# Substitutions in a Nanobody Facing Glucose 1-Dehydrogenase

Target, bacterial glucose 1-dehydrogenase: MIRLDGRKVLVTGGSRGIGRATALLFARAGADVAFSYARNEAAADEVRREVEKLGRRALAYRAEMSSRADIDGMVEDVLSRWGELDTLVNNAGVWTYLEMGNLDEAVYRETTGVNIDGVFFAINAVAPGMKERGRGWIVNVTSTAGVRGEALHSHYAASKGALHALTKSLAVELAPWGIRVNAVAPGWTDTDMCAGSFGVPGFRDKVRESIPLKRIPPPEDMAGPILFLASDLARHITGEILNVNGGSVLCGG

Starting design, a nanobody numbered sequentially: QVQLVESGGGLVQPGGSLRLSCVDSRSISGISNMNWYRQAPGKERELVAALVFDTFTSYADSVKGRFTISRDNAKNTVYLQMRDLKPEDTAVYYCNLSEEDDDDDPPWGQGTQVTVSS

Here is the predicted structure of the unmutated complex.
Amino acid sequence: MIRLDGRKVLVTGGSRGIGRATALLFARAGADVAFSYARNEAAADEVRREVEKLGRRALAYRAEMSSRADIDGMVEDVLSRWGELDTLVNNAGVWTYLEMGNLDEAVYRETTGVNIDGVFFAINAVAPGMKERGRGWIVNVTSTAGVRGEALHSHYAASKGALHALTKSLAVELAPWGIRVNAVAPGWTDTDMCAGSFGVPGFRDKVRESIPLKRIPPPEDMAGPILFLASDLARHITGEILNVNGGSVLCGG
Amino acid sequence: QVQLVESGGGLVQPGGSLRLSCVDSRSISGISNMNWYRQAPGKERELVAALVFDTFTSYADSVKGRFTISRDNAKNTVYLQMRDLKPEDTAVYYCNLSEEDDDDDPPWGQGTQVTVSS
Repeated sequence: MIRLDGRKVLVTGGSRGIGRATALLFARAGADVAFSYARNEAAADEVRREVEKLGRRALAYRAEMSSRADIDGMVEDVLSRWGELDTLVNNAGVWTYLEMGNLDEAVYRETTGVNIDGVFFAINAVAPGMKERGRGWIVNVTSTAGVRGEALHSHYAASKGALHALTKSLAVELAPWGIRVNAVAPGWTDTDMCAGSFGVPGFRDKVRESIPLKRIPPPEDMAGPILFLASDLARHITGEILNVNGGSVLCGG
Repeated sequence: QVQLVESGGGLVQPGGSLRLSCVDSRSISGISNMNWYRQAPGKERELVAALVFDTFTSYADSVKGRFTISRDNAKNTVYLQMRDLKPEDTAVYYCNLSEEDDDDDPPWGQGTQVTVSS
């Protein structure tokens, strides 16, 4: 088992899906886990209790991830309680529809505010402490849409592509302080996010057939790669965009 | 509060066409699963058309090739285009729209009556 003993981790969007699976896996690996959620307090409480059952400390924060003030307040509070944040997993994101030629500015700003600005703000909030201590681990959760695009979701795809550029830029910039910055780009994942859709006749089979490995992975299959990138086993990996999609998107080096 | 309103039903002759509309007080930009159901008198509500993640469509066998689901985000509207209507299509039609991480069951509207008779 990869160990994160003594790590103090912030996971954004930690009440559901990949974020929840990551929070629980990191706690199993020995980390104390703070996480944000948007609206679902009951789901957040369940994650907090599960982390505590694993013998680790947990903090849950309701935060609007497009708000710098909310993000700064959350990070400041974790630092006041735990003294350190050494690991950041940027997982919070929103997916919305936008037809080019009929751009709804509010939809555009909501998506870019959460998916881009929130990631910038979270990294900005944790980086000074990481620099001071000479150690830090940042993993951005992106998407195959950021690699190959997605019709009718160009703002979403652009936001995830922006995170790939951000990952590479900050990996080089922050390396002198012993900080590693990487990304995981998931494909289709069997999350609560998709549960209603997979109930539609034929959809689950369509998705499964589109994946070369012929299975729809659970969110735990994304949490493993995230844990690896945050661990000492990945100590020579920074600036990497790790595609985890079962062969659905093939990228060259 | 969420309000969902179906419209566009009516009385039509066999072989005719209707376009049903579904307007939701929420923005449909974040809706990942858009469904049309119908319920004939004394029957259970059945799924007739679905649009999932903007790319996958599913139709009941009885309506395949005759019905088309679509969306117009500028009008915040989901449509069901019905062609070559048959007496067995007579029912109250409902739309049902869901976000994937919504904690509550999606609301039902009042529906719109479609009657196909000679």

Every structure and every binding outcome described here was computed, not measured in a laboratory.

## Round 1: F53I + E100Y

The first reference was the starting design. Its F53, in CDR2, lay against W95, S197 and F203 of the target. E100, in CDR3, touched M193 and hydrogen-bonded to S197. Predicted binding was about the same with both substitutions, so the reference stayed as it was. I53 kept only W95, while Y100 moved onto W95, T96, Y97 and H153, with a hydrogen bond to H153. The aromatic gains at 100 may have been offset by the smaller contact at 53.

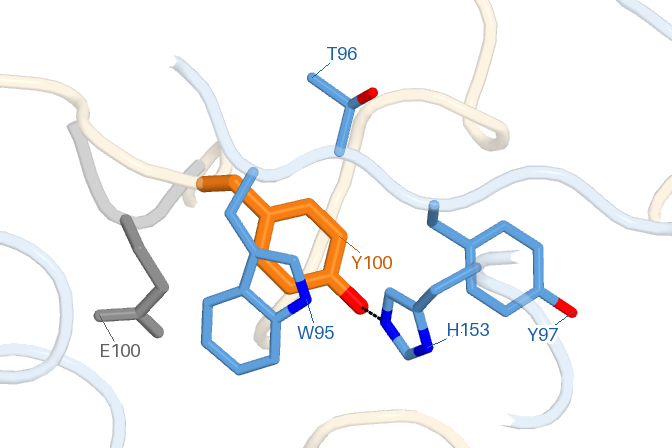
E100Y, with the old side chain in gray, the new one in orange and the target's W95, T96, Y97 and H153 in blue. Here and below, any dashes link polar atoms that lie close in one sampled model; the discussion ignores those that don't recur across predictions.

## Round 2: S32Q + D54G

S32, in CDR1, had no lasting contact with the target. D54, in CDR2, rested against the target's Y97. The pair scored above the reference, and both substitutions were carried forward. Q32 hydrogen-bonded to the backbone of W95 and to H153, and also touched T96 and Y97. G54 made only light contact with Y97 and L152, while the binder's unchanged G30 gained a backbone-to-backbone hydrogen bond with Y97. Glutamine's longer polar side chain probably helped, but the two changes were not separated.

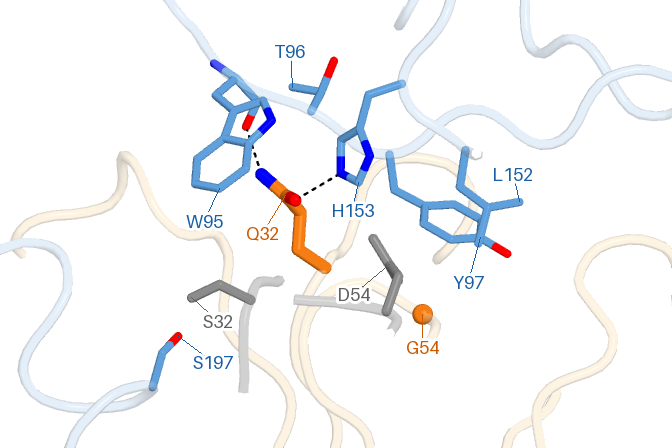
S32Q and D54G beside the target's W95, T96, Y97, L152, H153 and S197.

## Round 3: I31V + E100Y

I31, in CDR1, only grazed the target's Y97. E100 touched M193 and C194 and hydrogen-bonded to S197. Together the substitutions left predicted binding essentially level, and neither was kept. V31 grazed Y97 just as isoleucine had, and Y100 retained only M193. Tyrosine's ring seems not to have made up clearly for the polar contact it gave up.

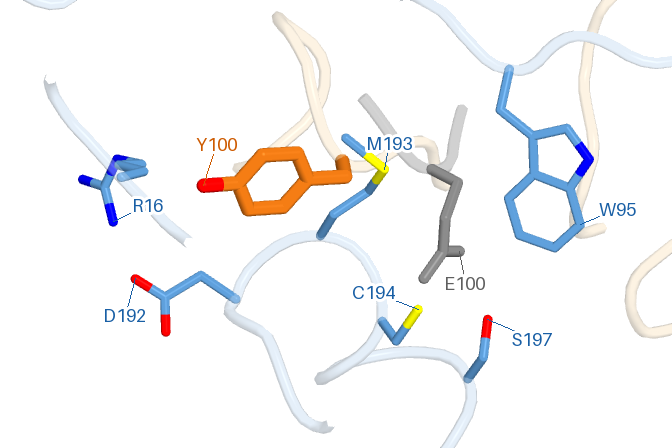
E100Y near the target's R16, W95, D192, M193, C194 and S197.

## Round 4: S58Y + D102P

S58, in CDR2, hydrogen-bonded to the backbone of the target's P201. D102, in CDR3, formed a salt bridge with R39. With both replaced, binding was predicted to be stronger, and the double change became part of the reference. Y58 lay against V200 and P201, and P102 against D192, although E100 lost its hydrogen bond to S197. A broad aromatic ring suits the nonpolar surface of V200 and P201, which may explain some of the gain; the share due to D102P is unknown.

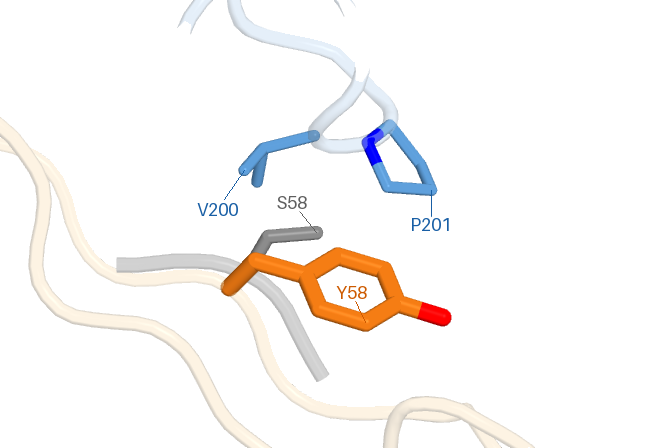
S58Y beside the target's V200 and P201.

## Round 5: G54D + Y58S

This round restored the starting residues at two positions. G54 had light contact with the target's Y97 and L152, and Y58 covered V200 and P201. The variant scored below the reference, which was left unchanged. D54 hydrogen-bonded to Y97 and touched L152, but it also came close to the target's E99. S58 returned to its hydrogen bond with the P201 backbone. Repulsion between D54 and E99 is a plausible cost, as is the loss of the tyrosine ring, and the pair cannot tell them apart.

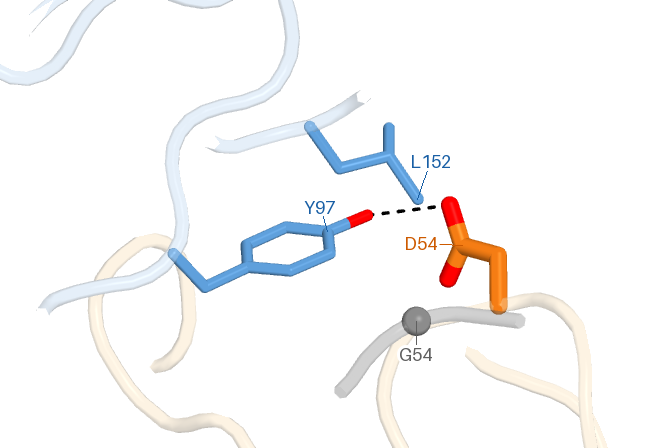
G54D near the target's Y97 and L152.

## Round 6: F53T + D104E

F53 now touched W95, W188, S197 and F203, while D104, in CDR3, formed a salt bridge with the target's R39. Replacing both made no real difference to predicted binding, and the reference stood. T53 reached only W95, and E104 had just a faint contact with R39, despite keeping its negative charge. Q32 gained contact with W95, which may have compensated in part; the contacts do not fully explain so level a result.

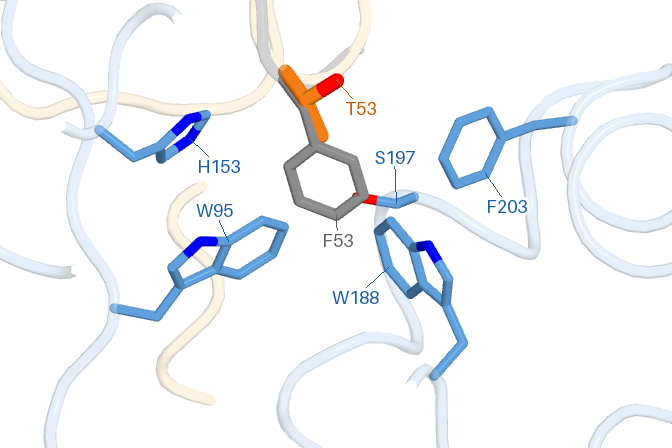
F53T among the target's W95, H153, W188, S197 and F203.

## Round 7: E100Y + D104E

E100 lay against the target's M193, and D104 again paired with R39. The double substitution was predicted to be neutral and was not adopted. Neither Y100 nor E104 held a lasting contact with the target. Since losing both contacts cost little in the prediction, they may have contributed little in this reference.

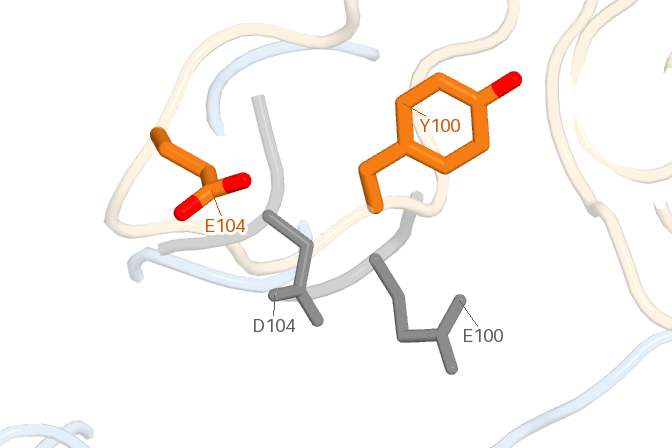
E100Y and D104E, with no target residue close enough to be drawn.

## Round 8: G54P + F56K

G54 sat lightly by the target's Y97 and L152. F56, also in CDR2, lay against G202, F203 and K206. This pair was predicted to diminish binding severely, and the reference was retained. The model could not place the variant reliably, so its new contacts cannot be read. One likely problem is the lysine, which puts a positive charge where an aromatic ring had sat near the target's own K206.

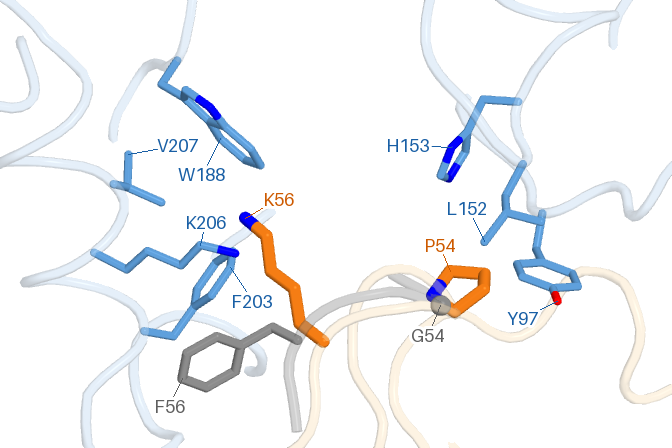
G54P and F56K laid onto the earlier pose, near the target's Y97, L152, H153, W188, F203, K206 and V207.

## Round 9: G54P + F56Y

The same two positions changed again, with the same starting contacts, but F56 now became tyrosine. Predicted binding was weaker, and neither substitution was kept. P54 lay lightly by Y97, A151 and L152. Y56 kept the target contacts of F56, added V200 and hydrogen-bonded to the backbone of P201. F53 shifted away from S197 toward E150 and H153. The contacts at 56 look sound, so they do not explain the loss; proline's rigidity at 54 is one possibility.

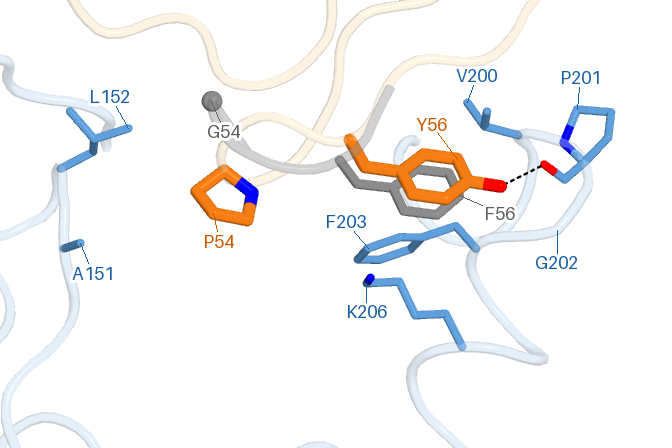
G54P and F56Y beside the target's A151, L152, V200, P201, G202, F203 and K206.

## Round 10: G30R + D104E

G30, in CDR1, shared a backbone-to-backbone hydrogen bond with the target's Y97, and D104 paired with R39. The variant came out level with the reference, which did not change. R30 formed a salt bridge with E110 and touched V107, but the Y97 backbone bond was gone and E104 had no lasting contact. The new charge pair may simply have balanced what was lost.

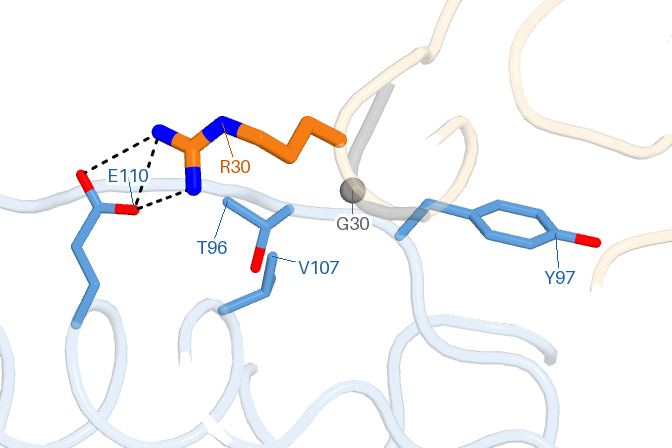
G30R near the target's T96, Y97, V107 and E110.

## Round 11: N33V + F53L

N33, in CDR1, hydrogen-bonded to the target's S197. F53 lay among W95, W188, S197 and F203. Together the changes were predicted to boost binding, and both entered the reference. V33 rested against G196 and S197, while L53 touched W95, H153, W188 and F203. Both new side chains are compact and nonpolar, which may suit these surfaces, though the round does not show which one mattered.

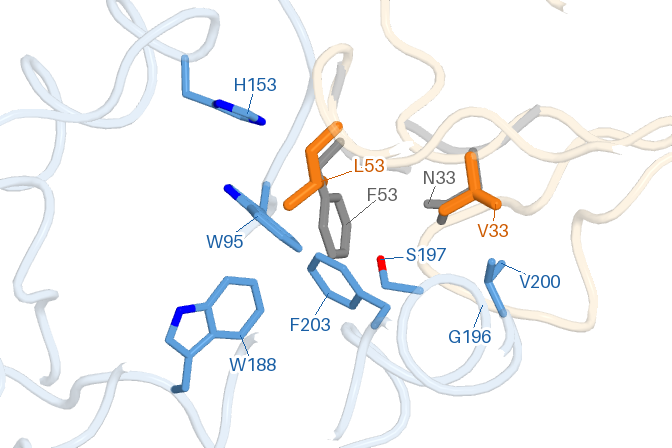
N33V and F53L among the target's W95, H153, W188, G196, S197, V200 and F203.

## Round 12: L53T + T55L

L53 held the contacts just described, and T55, in CDR2, only brushed the target's L152. Swapping both gave weaker predicted binding, so the reference kept L53 and T55. T53 touched only Y97. L55 took up W188 and F203, and its backbone hydrogen-bonded to K206. Moving the leucine two positions along evidently did not replace L53 in full, perhaps because W95 and H153 lost their nonpolar partner.

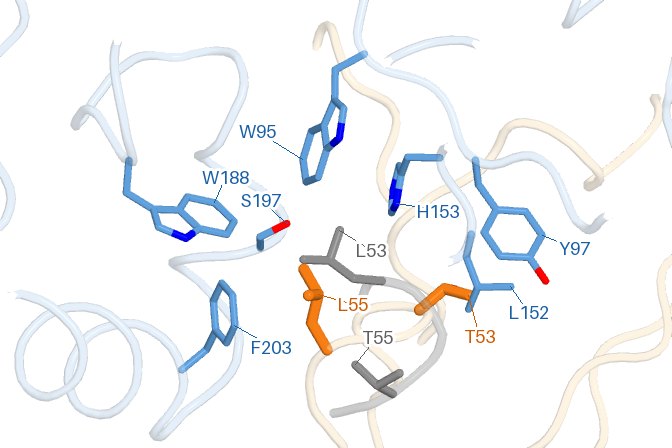
L53T and T55L near the target's W95, Y97, L152, H153, W188, S197 and F203.

## Round 13: G30L + G54F

G30 still had its backbone bond to the target's Y97, and G54 its light contact with Y97 and L152. With both glycines replaced, the design scored far below the reference and was set aside. L30 touched T96, and F54 lay against Y97 and L152. S29 took over a backbone bond to Y97 but lost its contacts with the target's D104, and Q32 lost T96. Bulk at the two glycines may have disturbed the neighboring contacts, though that hardly accounts for so large a drop.

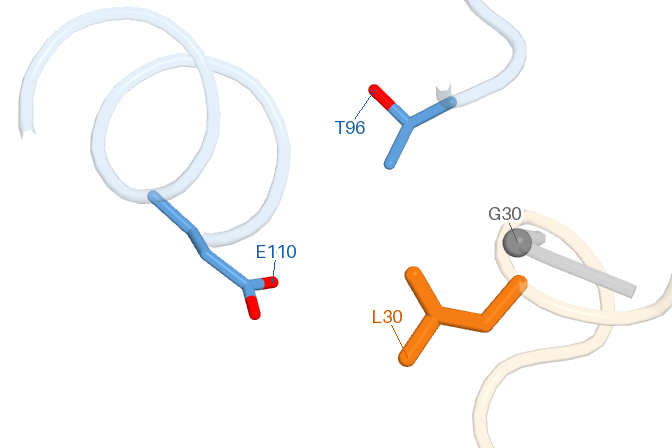
G30L near the target's T96 and E110.

## Round 14: V33I + D101Y

V33 touched the target's G196 and S197, and D101, in CDR3, lay loosely near R16 and R39. This combination was predicted to bind less well, and the reference held. I33 kept only G196, while Y101 lay against R16 and M193. E100 lost its salt bridge with R16 and D104 its salt bridge with R39, although E100 gained contacts with W95 and S197. Removing an acid from beside two arginines is a possible cause.

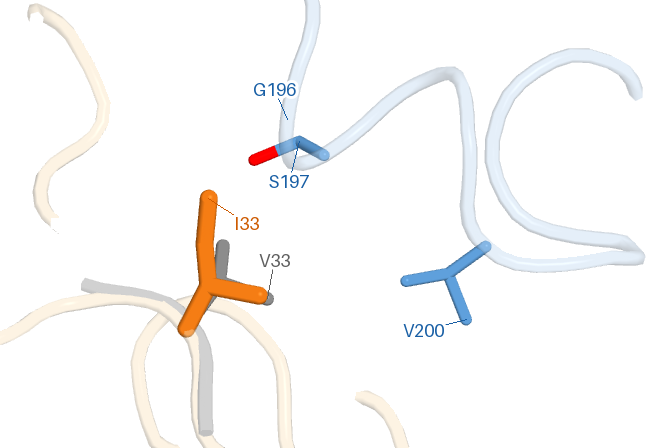
V33I beside the target's G196, S197 and V200.

## Round 15: S27N + D104T

S27, in CDR1, hydrogen-bonded to the target's D104, while the binder's own D104 paired with R39. Predicted binding was practically unchanged, and neither substitution was carried forward. N27 kept the hydrogen bond to the target's D104, but T104 made only faint contact with R39. E100 exchanged its salt bridge with R16 for contacts with C194, G196 and the S197 backbone, which may have balanced the lost charge pairs.

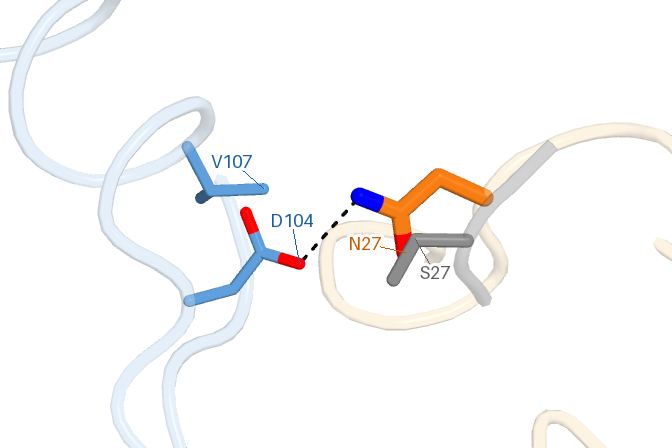
S27N near the target's D104 and V107.

## Round 16: S29D + I31V

S29, in CDR1, touched and hydrogen-bonded to the target's D104, and I31 grazed Y97. The outcome matched the reference, which stayed in place. D29 hydrogen-bonded to the backbones of E99 and D104 and touched L98; V31 still grazed Y97. The extra hydrogen bonding may have been offset by placing an acid beside two acidic target residues.

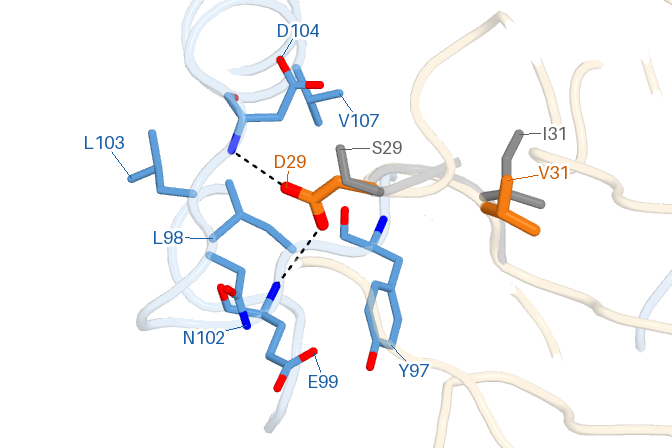
S29D and I31V near the target's Y97, L98, E99, N102, L103, D104 and V107.

## Round 17: I31P + E100Q

I31 again only grazed the target's Y97. E100 formed a salt bridge with R16, hydrogen-bonded to the W95 backbone and touched M193. Predicted binding held steady, so these substitutions were not adopted. P31 stayed at the edge of Y97. Q100 hydrogen-bonded to the backbones of G93 and W95 and touched V94 and M193. Its new polar contacts may have made up for the missing charge.

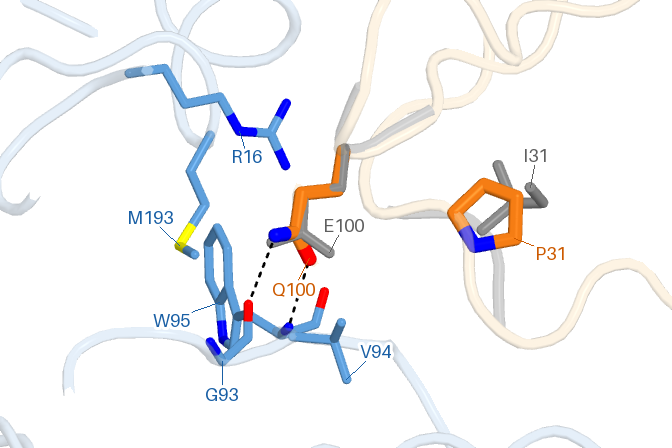
I31P and E100Q near the target's R16, G93, V94, W95 and M193.

## The best design

The best design was the one from round 11, carrying S32Q, N33V, F53L, D54G, S58Y and D102P. Its predicted binding is far stronger than that of the starting design.

Final design: QVQLVESGGGLVQPGGSLRLSCVDSRSISGIQVMNWYRQAPGKERELVAALVLGTFTYYADSVKGRFTISRDNAKNTVYLQMRDLKPEDTAVYYCNLSEEDPDDDPPWGQGTQVTVSS

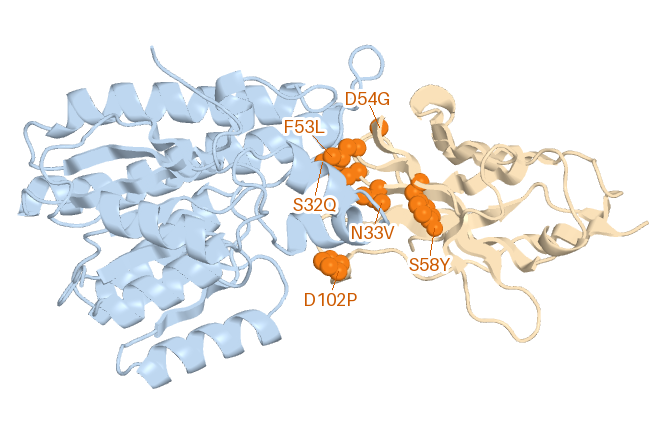
The whole final complex, with the target in pale blue, the binder in pale orange and the changed side chains as orange spheres.

## What this target wants from a binder

The predictions favor a mostly nonpolar CDR2 surface against the target's W95, W188, V200, P201 and F203. Leucine at 53 and tyrosine at 58 belong to the best design, and A50 and V52 extend that surface. F56 is best left alone: both replacements scored lower, though always alongside G54P. In CDR1, a long polar side chain at 32 can reach H153 and the W95 backbone, while a small nonpolar one at 33 fits beside G196 and S197. Isoleucine at 33 fared worse, but only together with D101Y.

Position 54 gives the most consistent warning. Aspartate, proline and phenylalanine all accompanied weaker predicted binding, so glycine is the safest choice, even though every test included a second change. G30 is less clear: arginine was tolerated, whereas leucine appeared in a poor pair.

In CDR3, acids at 100 and 104 can pair with R16 and R39, yet several replacements were predicted to be neutral. These charge pairs look useful but not essential. Position 31 also tolerated change. It seems wise to avoid an acid at 54, close to E99, though one at 29 was tolerated, and to avoid a positive charge at 56, near K206. More contacts did not always mean stronger predicted binding.